# A minibinder against catechol 2,3-dioxygenase

The starting design was a helical minibinder of 94 residues, lying with its second helix across a patch of loop and helix on catechol 2,3-dioxygenase from an unclassified Candidatus Kentron. Every structure and every effect on binding described here was predicted by computation, and none was measured.

Target sequence: MSTRPRFEFLHSGISVTDIERTLDWYTRHFGFKVMRQFEKEELEIKGAVLELDGFTLEVLAPFEPKVREKTQGPLSHHLRNTGTNHLALATDDIVECFERFQREGIEIVSPLLDGRLFFCKDPDQTLIEIKQK

Starting binder sequence: SERRRRAEELVRKAEALRDRIREMEAEGAPEEDIDKVKADLYLTMARINRLMRQARKAGDYKLAIDILEAMLEVAEGFPMRPYIEEDLAEVRAN

Structure prediction before any mutation:
């Protein structure tokens, strides 16, 4: 029997309502670099490729996005959303990150769980886990 | 040292928050109210941990160990305790 084909991870993707807002948000708050932008008329999308320390995030902005209903309540409610539930990033100073995000008005949806992680949301409700390295 | 004094102050705060949580649990307080105090405890513990990491980075392993041992005592019965044990073992291996 042959072995299955080999795979390497390349990227995850997110859909957003406003590509310029998203690029600014991820650049400003996390230091992603915008590697390229593109448009695919046949798929009715604009897109961008962001990169952070060798990881790639693909951002797609459909011409006609479907805005999903905002999730309210504790973190457990946000974790019920099926599909790709969240991204995860690690930081060297989670206390500074948590306090800075509070000051900057970023939507934080959990306390600092066990003193080592919390969850927040991007402008289109993509859930982001922040962990202490 | 200033780092040690600050850590001791935060440990006392964490101890008070933990004791308050145990009181509220024994009284059957609403889970929402307990969770608010837990959030304060978790943030306080993260601040203590940051001081431990700073001590370790500065080579003050005695202080780092002292802080971790105090954190272990505060964290008795909490899910964060195994992570503190792991950190303590790692620092002691220096």

Along the binder's second helix, Ala39, Tyr42 and Ala46 rested on the target loop running from Pro111 to Gly115. Binder Arg47 and Arg50 flanked the target's Val95 and formed salt bridges with its Glu99 and Asp93, respectively, while binder Arg53 reached target Gln132 and the backbone of Lys133. Farther along the binder, Met80 in a loop touched target Asp114, and Tyr83 in the fourth helix lay against target Arg116. Each new design was made from the running best and compared with it.

## The third helix

In comparison to the starting design, the binder carrying glutamate in place of Met71 showed a predicted gain in affinity. Neither side chain made steady contact with the target, so the effect was presumably indirect. Elsewhere, binder Asp87 gained a salt bridge with target Arg116, binder Pro79 settled against target Asp114, and binder Arg53 moved its hydrogen bond from the target's Lys133 backbone to Gln132. Glu71 was carried forward.

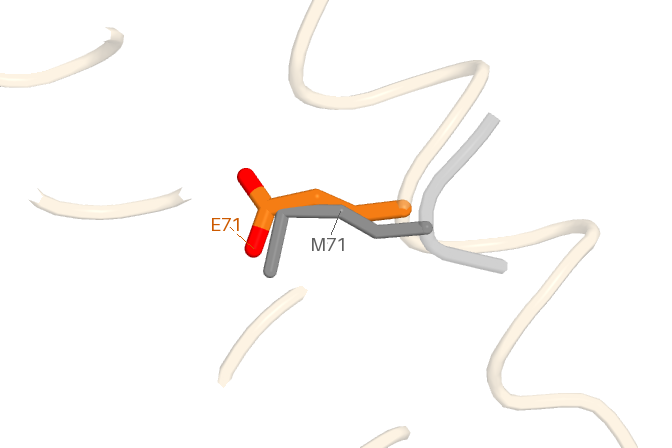
Glutamate in place of binder Met71, with the old side chain gray and the new one orange; target residues, blue in the close-ups, are too distant to appear here. These views use one predicted model apiece and draw its polar contacts as dashes; the discussion ignores those that don't recur across predictions.

## The second helix and the loop beside it

The predicted effect of glutamine in place of Arg50, together with isoleucine in place of Pro79, was negative. Gln50 still lay against target Asp93 and Val95, but offered the aspartate a neutral hydrogen bond where arginine had made a salt bridge. Ile79 touched target Asp114 as proline had. The lost charge pairing was a plausible cause, although the two edits were not separated.

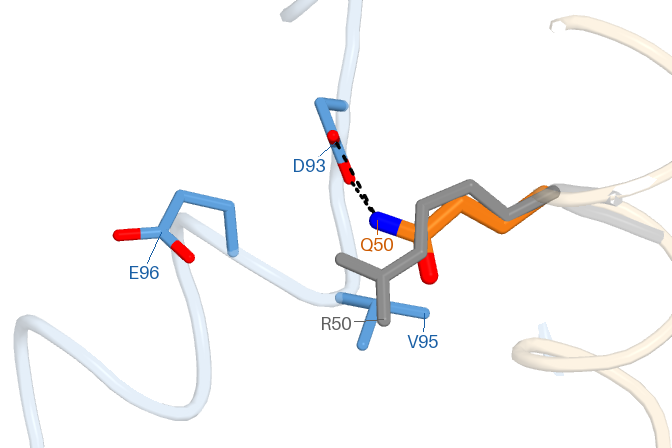
Glutamine in place of binder Arg50, beside target Asp93, Val95 and Glu96.

Against the target, tyrosine in place of Arg50 and arginine in place of Tyr83 made for a far worse predicted binder. No reliable docking arrangement emerged, so only the old contacts could guide interpretation. Tyrosine could not supply a positive charge to target Asp93, and Arg83 would have brought one close to target Arg116. Either might have been harmful.

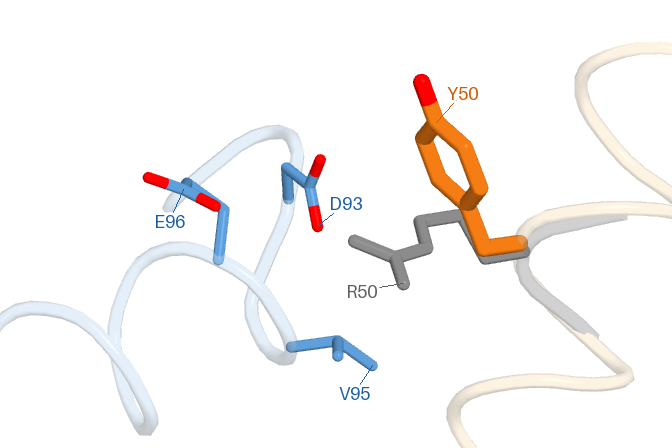
Tyrosine in place of binder Arg50, overlaid on the earlier pose near target Asp93, Val95 and Glu96.

With alanine in place of Arg47 and lysine in place of Arg50, predicted binding worsened sharply, and the binder could not be placed with confidence. Lysine retained a positive charge for target Asp93. Alanine, however, had neither the charge to pair with target Glu99 nor much length to cover Val95, which made it the likelier culprit.

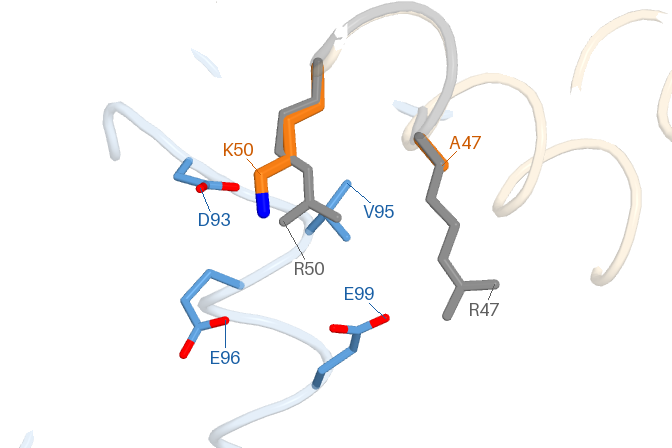
Alanine and lysine in place of binder Arg47 and Arg50, overlaid on the earlier pose with target Asp93, Val95, Glu96 and Glu99.

When methionine in place of Ala39 and asparagine in place of Arg50 were introduced into the running best, predicted binding declined steeply. The position of the binder again became uncertain. Asparagine was short and uncharged, a poor substitute for arginine opposite target Asp93, and methionine might have crowded the spot where alanine had met target Pro111.

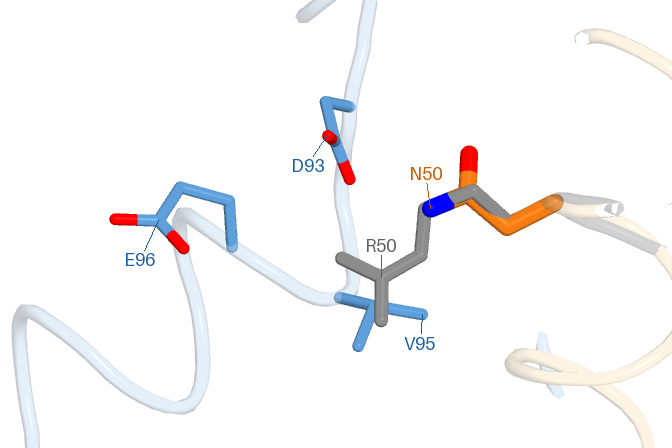
Asparagine in place of binder Arg50, overlaid on the earlier pose beside target Asp93, Val95 and Glu96.

Once the binder carried lysine in place of Met80, its computed affinity fell. A positive charge next to target Asp114 might have seemed attractive, but Lys80 formed no salt bridge. It touched the aspartate, as methionine had, and hydrogen-bonded to its backbone, while binder Tyr42 lost contact with target Leu113. The new bond may have been too little to offset that lost packing and the cost of drawing a charged group out of water.

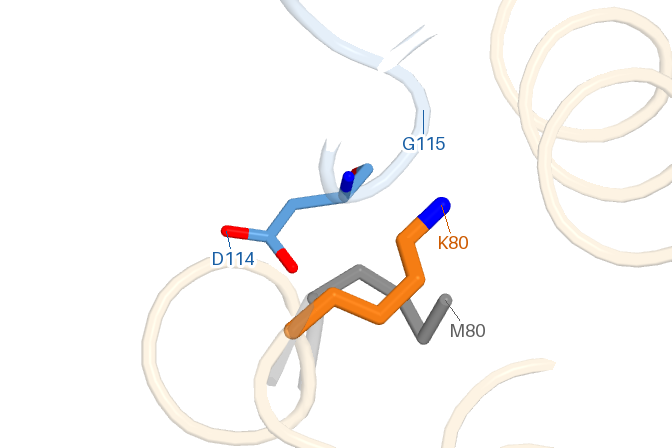
Lysine in place of binder Met80, next to target Asp114 and Gly115.

In comparison to the running best, the binder carrying arginine in place of Tyr42 and methionine in place of Arg50 showed a large loss of predicted affinity. No dependable bound structure was obtained. The edits had removed both the aromatic ring lying on target Leu113 and Asp114 and the charge paired with target Asp93, and the loss could not be divided between them.

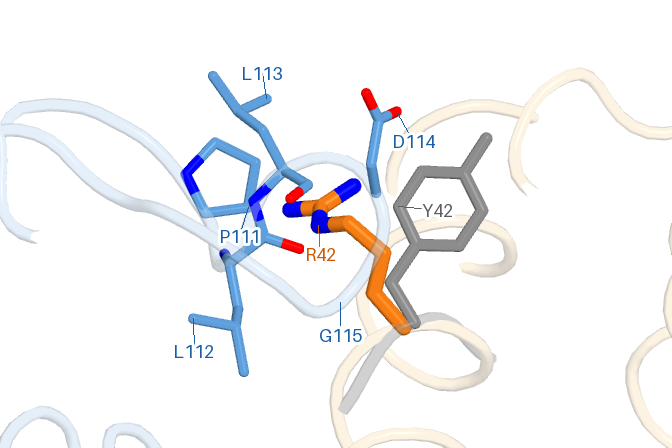
Arginine in place of binder Tyr42, overlaid on the earlier pose along the target loop from Pro111 to Gly115.

The modelled effect of lysine in place of Arg50, together with methionine in place of Pro79, was positive. Lys50 preserved the salt bridge to target Asp93 and the packing on Val95, whereas Met79 only grazed target Asp114. Binder Tyr42 extended onto target Leu112 and binder Tyr83 onto Asp114, although binder Ala39 left target Pro111. Replacing a rigid proline may have let the loop adjust, but neither edit could be credited alone.

Both edits were carried forward. The tolerance of lysine here also suggested that losing Arg47 had caused the earlier collapse of the alanine and lysine pair.

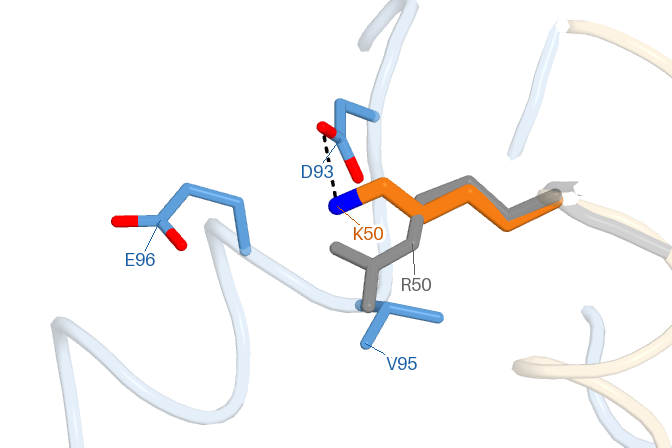
Lysine in place of binder Arg50, facing target Asp93, Val95 and Glu96.

## Around the target's Pro111 to Gly115 loop

Against the target, methionine in place of Tyr42 and phenylalanine in place of Ile84 made for a worse binder in the prediction. Tyrosine had spanned target Leu112, Leu113 and Asp114, but methionine reached only the aspartate. Ile84 had brushed target Arg116, and Phe84 made no lasting contact. A flexible chain apparently covered the loop less well than a broad ring, though the second edit may have contributed.

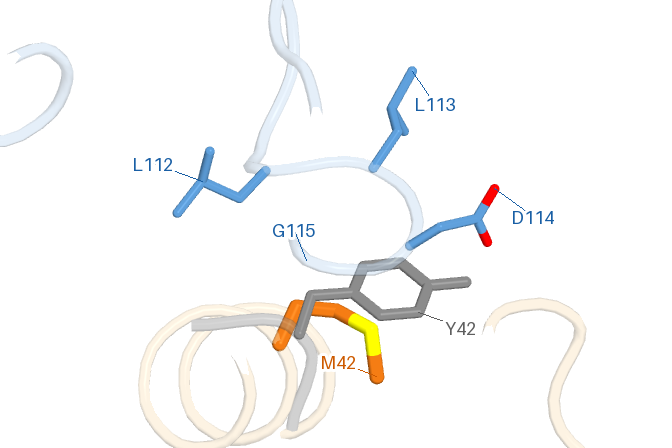
Methionine in place of binder Tyr42, against target Leu112, Leu113, Asp114 and Gly115.

With tyrosine in place of Ala46, predicted binding worsened. Alanine had fitted against target Leu112 and Gly115. Tyr46 instead met target Ile19, Glu20, Leu23 and Gln37, because the binder had docked differently. Glycine lets a partner approach the backbone closely, and the original site probably had no room for a ring.

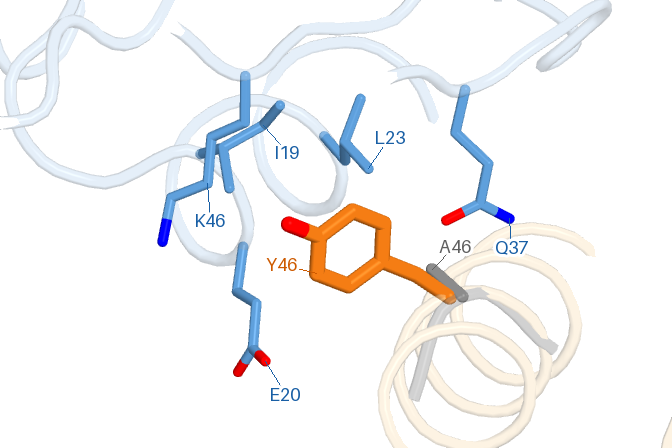
Tyrosine in place of binder Ala46, with the old binder overlaid on the new pose near target Ile19, Glu20, Leu23, Gln37 and Lys46.

When leucine in place of Ala46 was introduced into the running best, computed binding declined drastically, leaving no credible bound arrangement. Leucine is hydrophobic and favors helices, as alanine does, but is considerably bulkier. Taken with the tyrosine result, this pointed to a size limit opposite target Gly115.

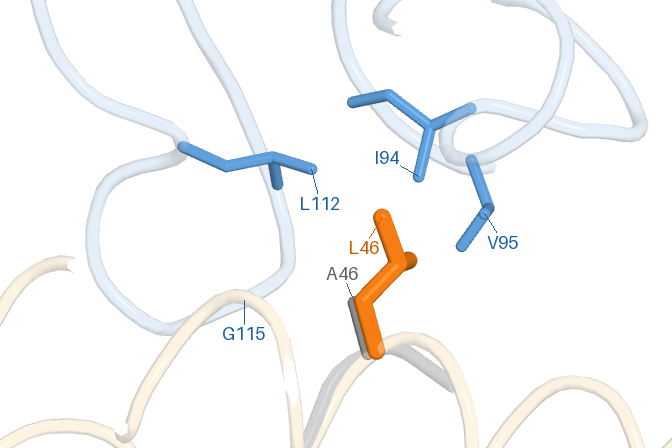
Leucine in place of binder Ala46, overlaid on the earlier pose among target Ile94, Val95, Leu112 and Gly115.

Once the binder carried phenylalanine in place of Leu41, its expected affinity rose. Neither residue touched the target consistently, and the contacts did not explain the gain. The ring may have altered packing within the binder, next to Tyr42. Phe41 was carried forward.

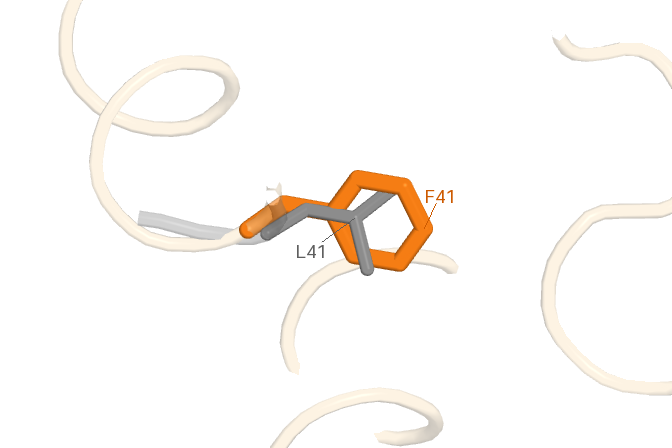
Phenylalanine in place of binder Leu41, with no target residue near enough to be drawn.

In comparison to the running best, the binder carrying isoleucine in place of Phe78 and asparagine in place of Met80 showed a gain in predicted affinity. Position 78 had no steady target contact before or after. Met80 had simply leaned on target Asp114, whereas Asn80 also hydrogen-bonded to it through both backbone and side chain, as suits a short amide beside an aspartate.

Binder Met79 now packed against Asp114 too, and binder Tyr83 shifted from that residue to hydrogen-bond with target Lys131, while binder Ala46 lost touch with target Leu112. The new polar contacts offered a likely explanation, but Ile78 might have helped shape the loop. Both edits were carried forward.

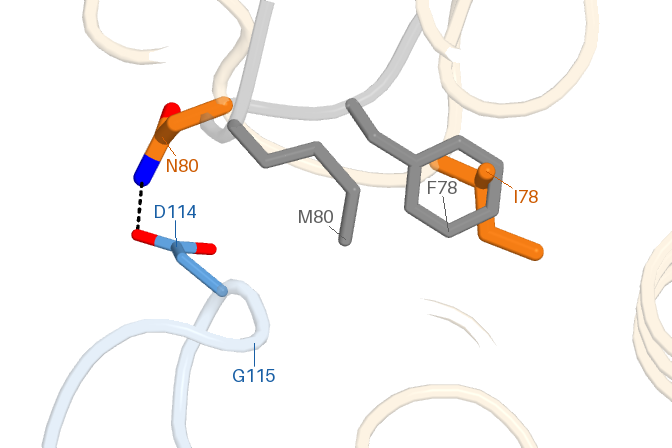
Isoleucine and asparagine in place of binder Phe78 and Met80, with target Asp114 and Gly115.

The predicted effect of tyrosine in place of Met79 was negative. Tyr79 still touched target Asp114, but the neighboring Asn80 lost its hydrogen bonds and packing there. The larger ring appeared to hold its own contact at its neighbor's expense.

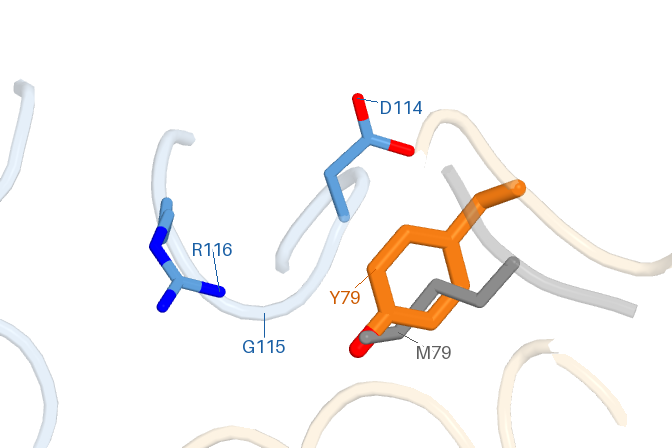
Tyrosine in place of binder Met79, near target Asp114, Gly115 and Arg116.

## The charged residues around Asp93 and Arg116

Against the target, tyrosine in place of Lys50 and glutamate in place of Tyr83 made for a far worse modelled binder. Glu83 formed salt bridges with target Arg116 and Lys131, where tyrosine had provided packing and a hydrogen bond. Tyr50 still touched target Asp93, but without the salt bridge or the contact with Val95. The new ion pairs evidently did not compensate for what was lost, though neither edit was tested alone.

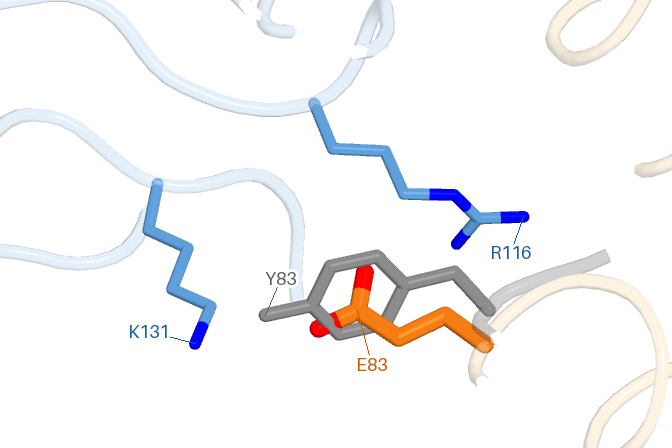
Glutamate in place of binder Tyr83, beside target Arg116 and Lys131.

With arginine in place of Lys50, predicted binding held about level. Arginine likewise paired with target Asp93 and lay against Val95, so either long, positive side chain seemed to serve. This hinted that Met79 had driven the earlier gain made alongside Lys50, although the binder had changed since. The running best kept its lysine.

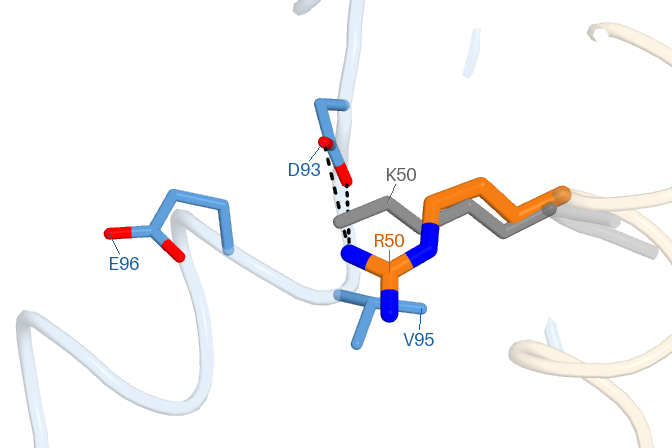
Arginine in place of binder Lys50, opposite target Asp93, Val95 and Glu96.

## The interface as a whole

The best design overall carried Phe41, Lys50, Glu71, Ile78, Met79 and Asn80. It was predicted to bind far better than the starting design, and its interface was modelled with confidence.

Final binder sequence: SERRRRAEELVRKAEALRDRIREMEAEGAPEEDIDKVKADFYLTMARINKLMRQARKAGDYKLAIDILEAELEVAEGIMNRPYIEEDLAEVRAN

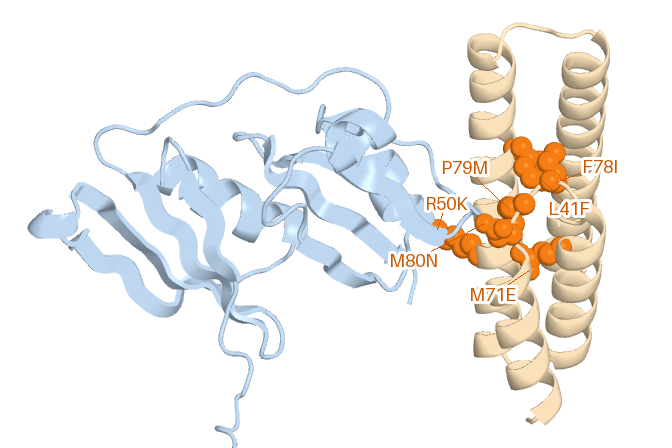
The final complex, with the target pale blue, the binder pale orange and the side chains that differ from the start shown as orange spheres.

The predictions favored long, positive side chains on the binder's second helix: arginine at 47 for target Glu99, and lysine or arginine at 50 for target Asp93, both also packing on Val95. Every design with a neutral residue at either position fared worse, although each carried a second edit. Against the target's Pro111 to Gly115 loop, they favored a broad tyrosine at binder position 42 and a small alanine at 46.

At target Asp114, the preferred binder combination was a flexible methionine at 79 and a hydrogen-bonding asparagine at 80. Binder Tyr83 against target Arg116 and Lys131, Asp87 paired with Arg116, and Arg53 bonded to Gln132 completed the interface. Phe41 and Glu71 appeared to help without touching the target.

The predictions argued against bulk at binder position 46, tyrosine at 79 and lysine at 80 and, less directly, against giving up the rings at 42 and 83 or the positive charges at 47 and 50.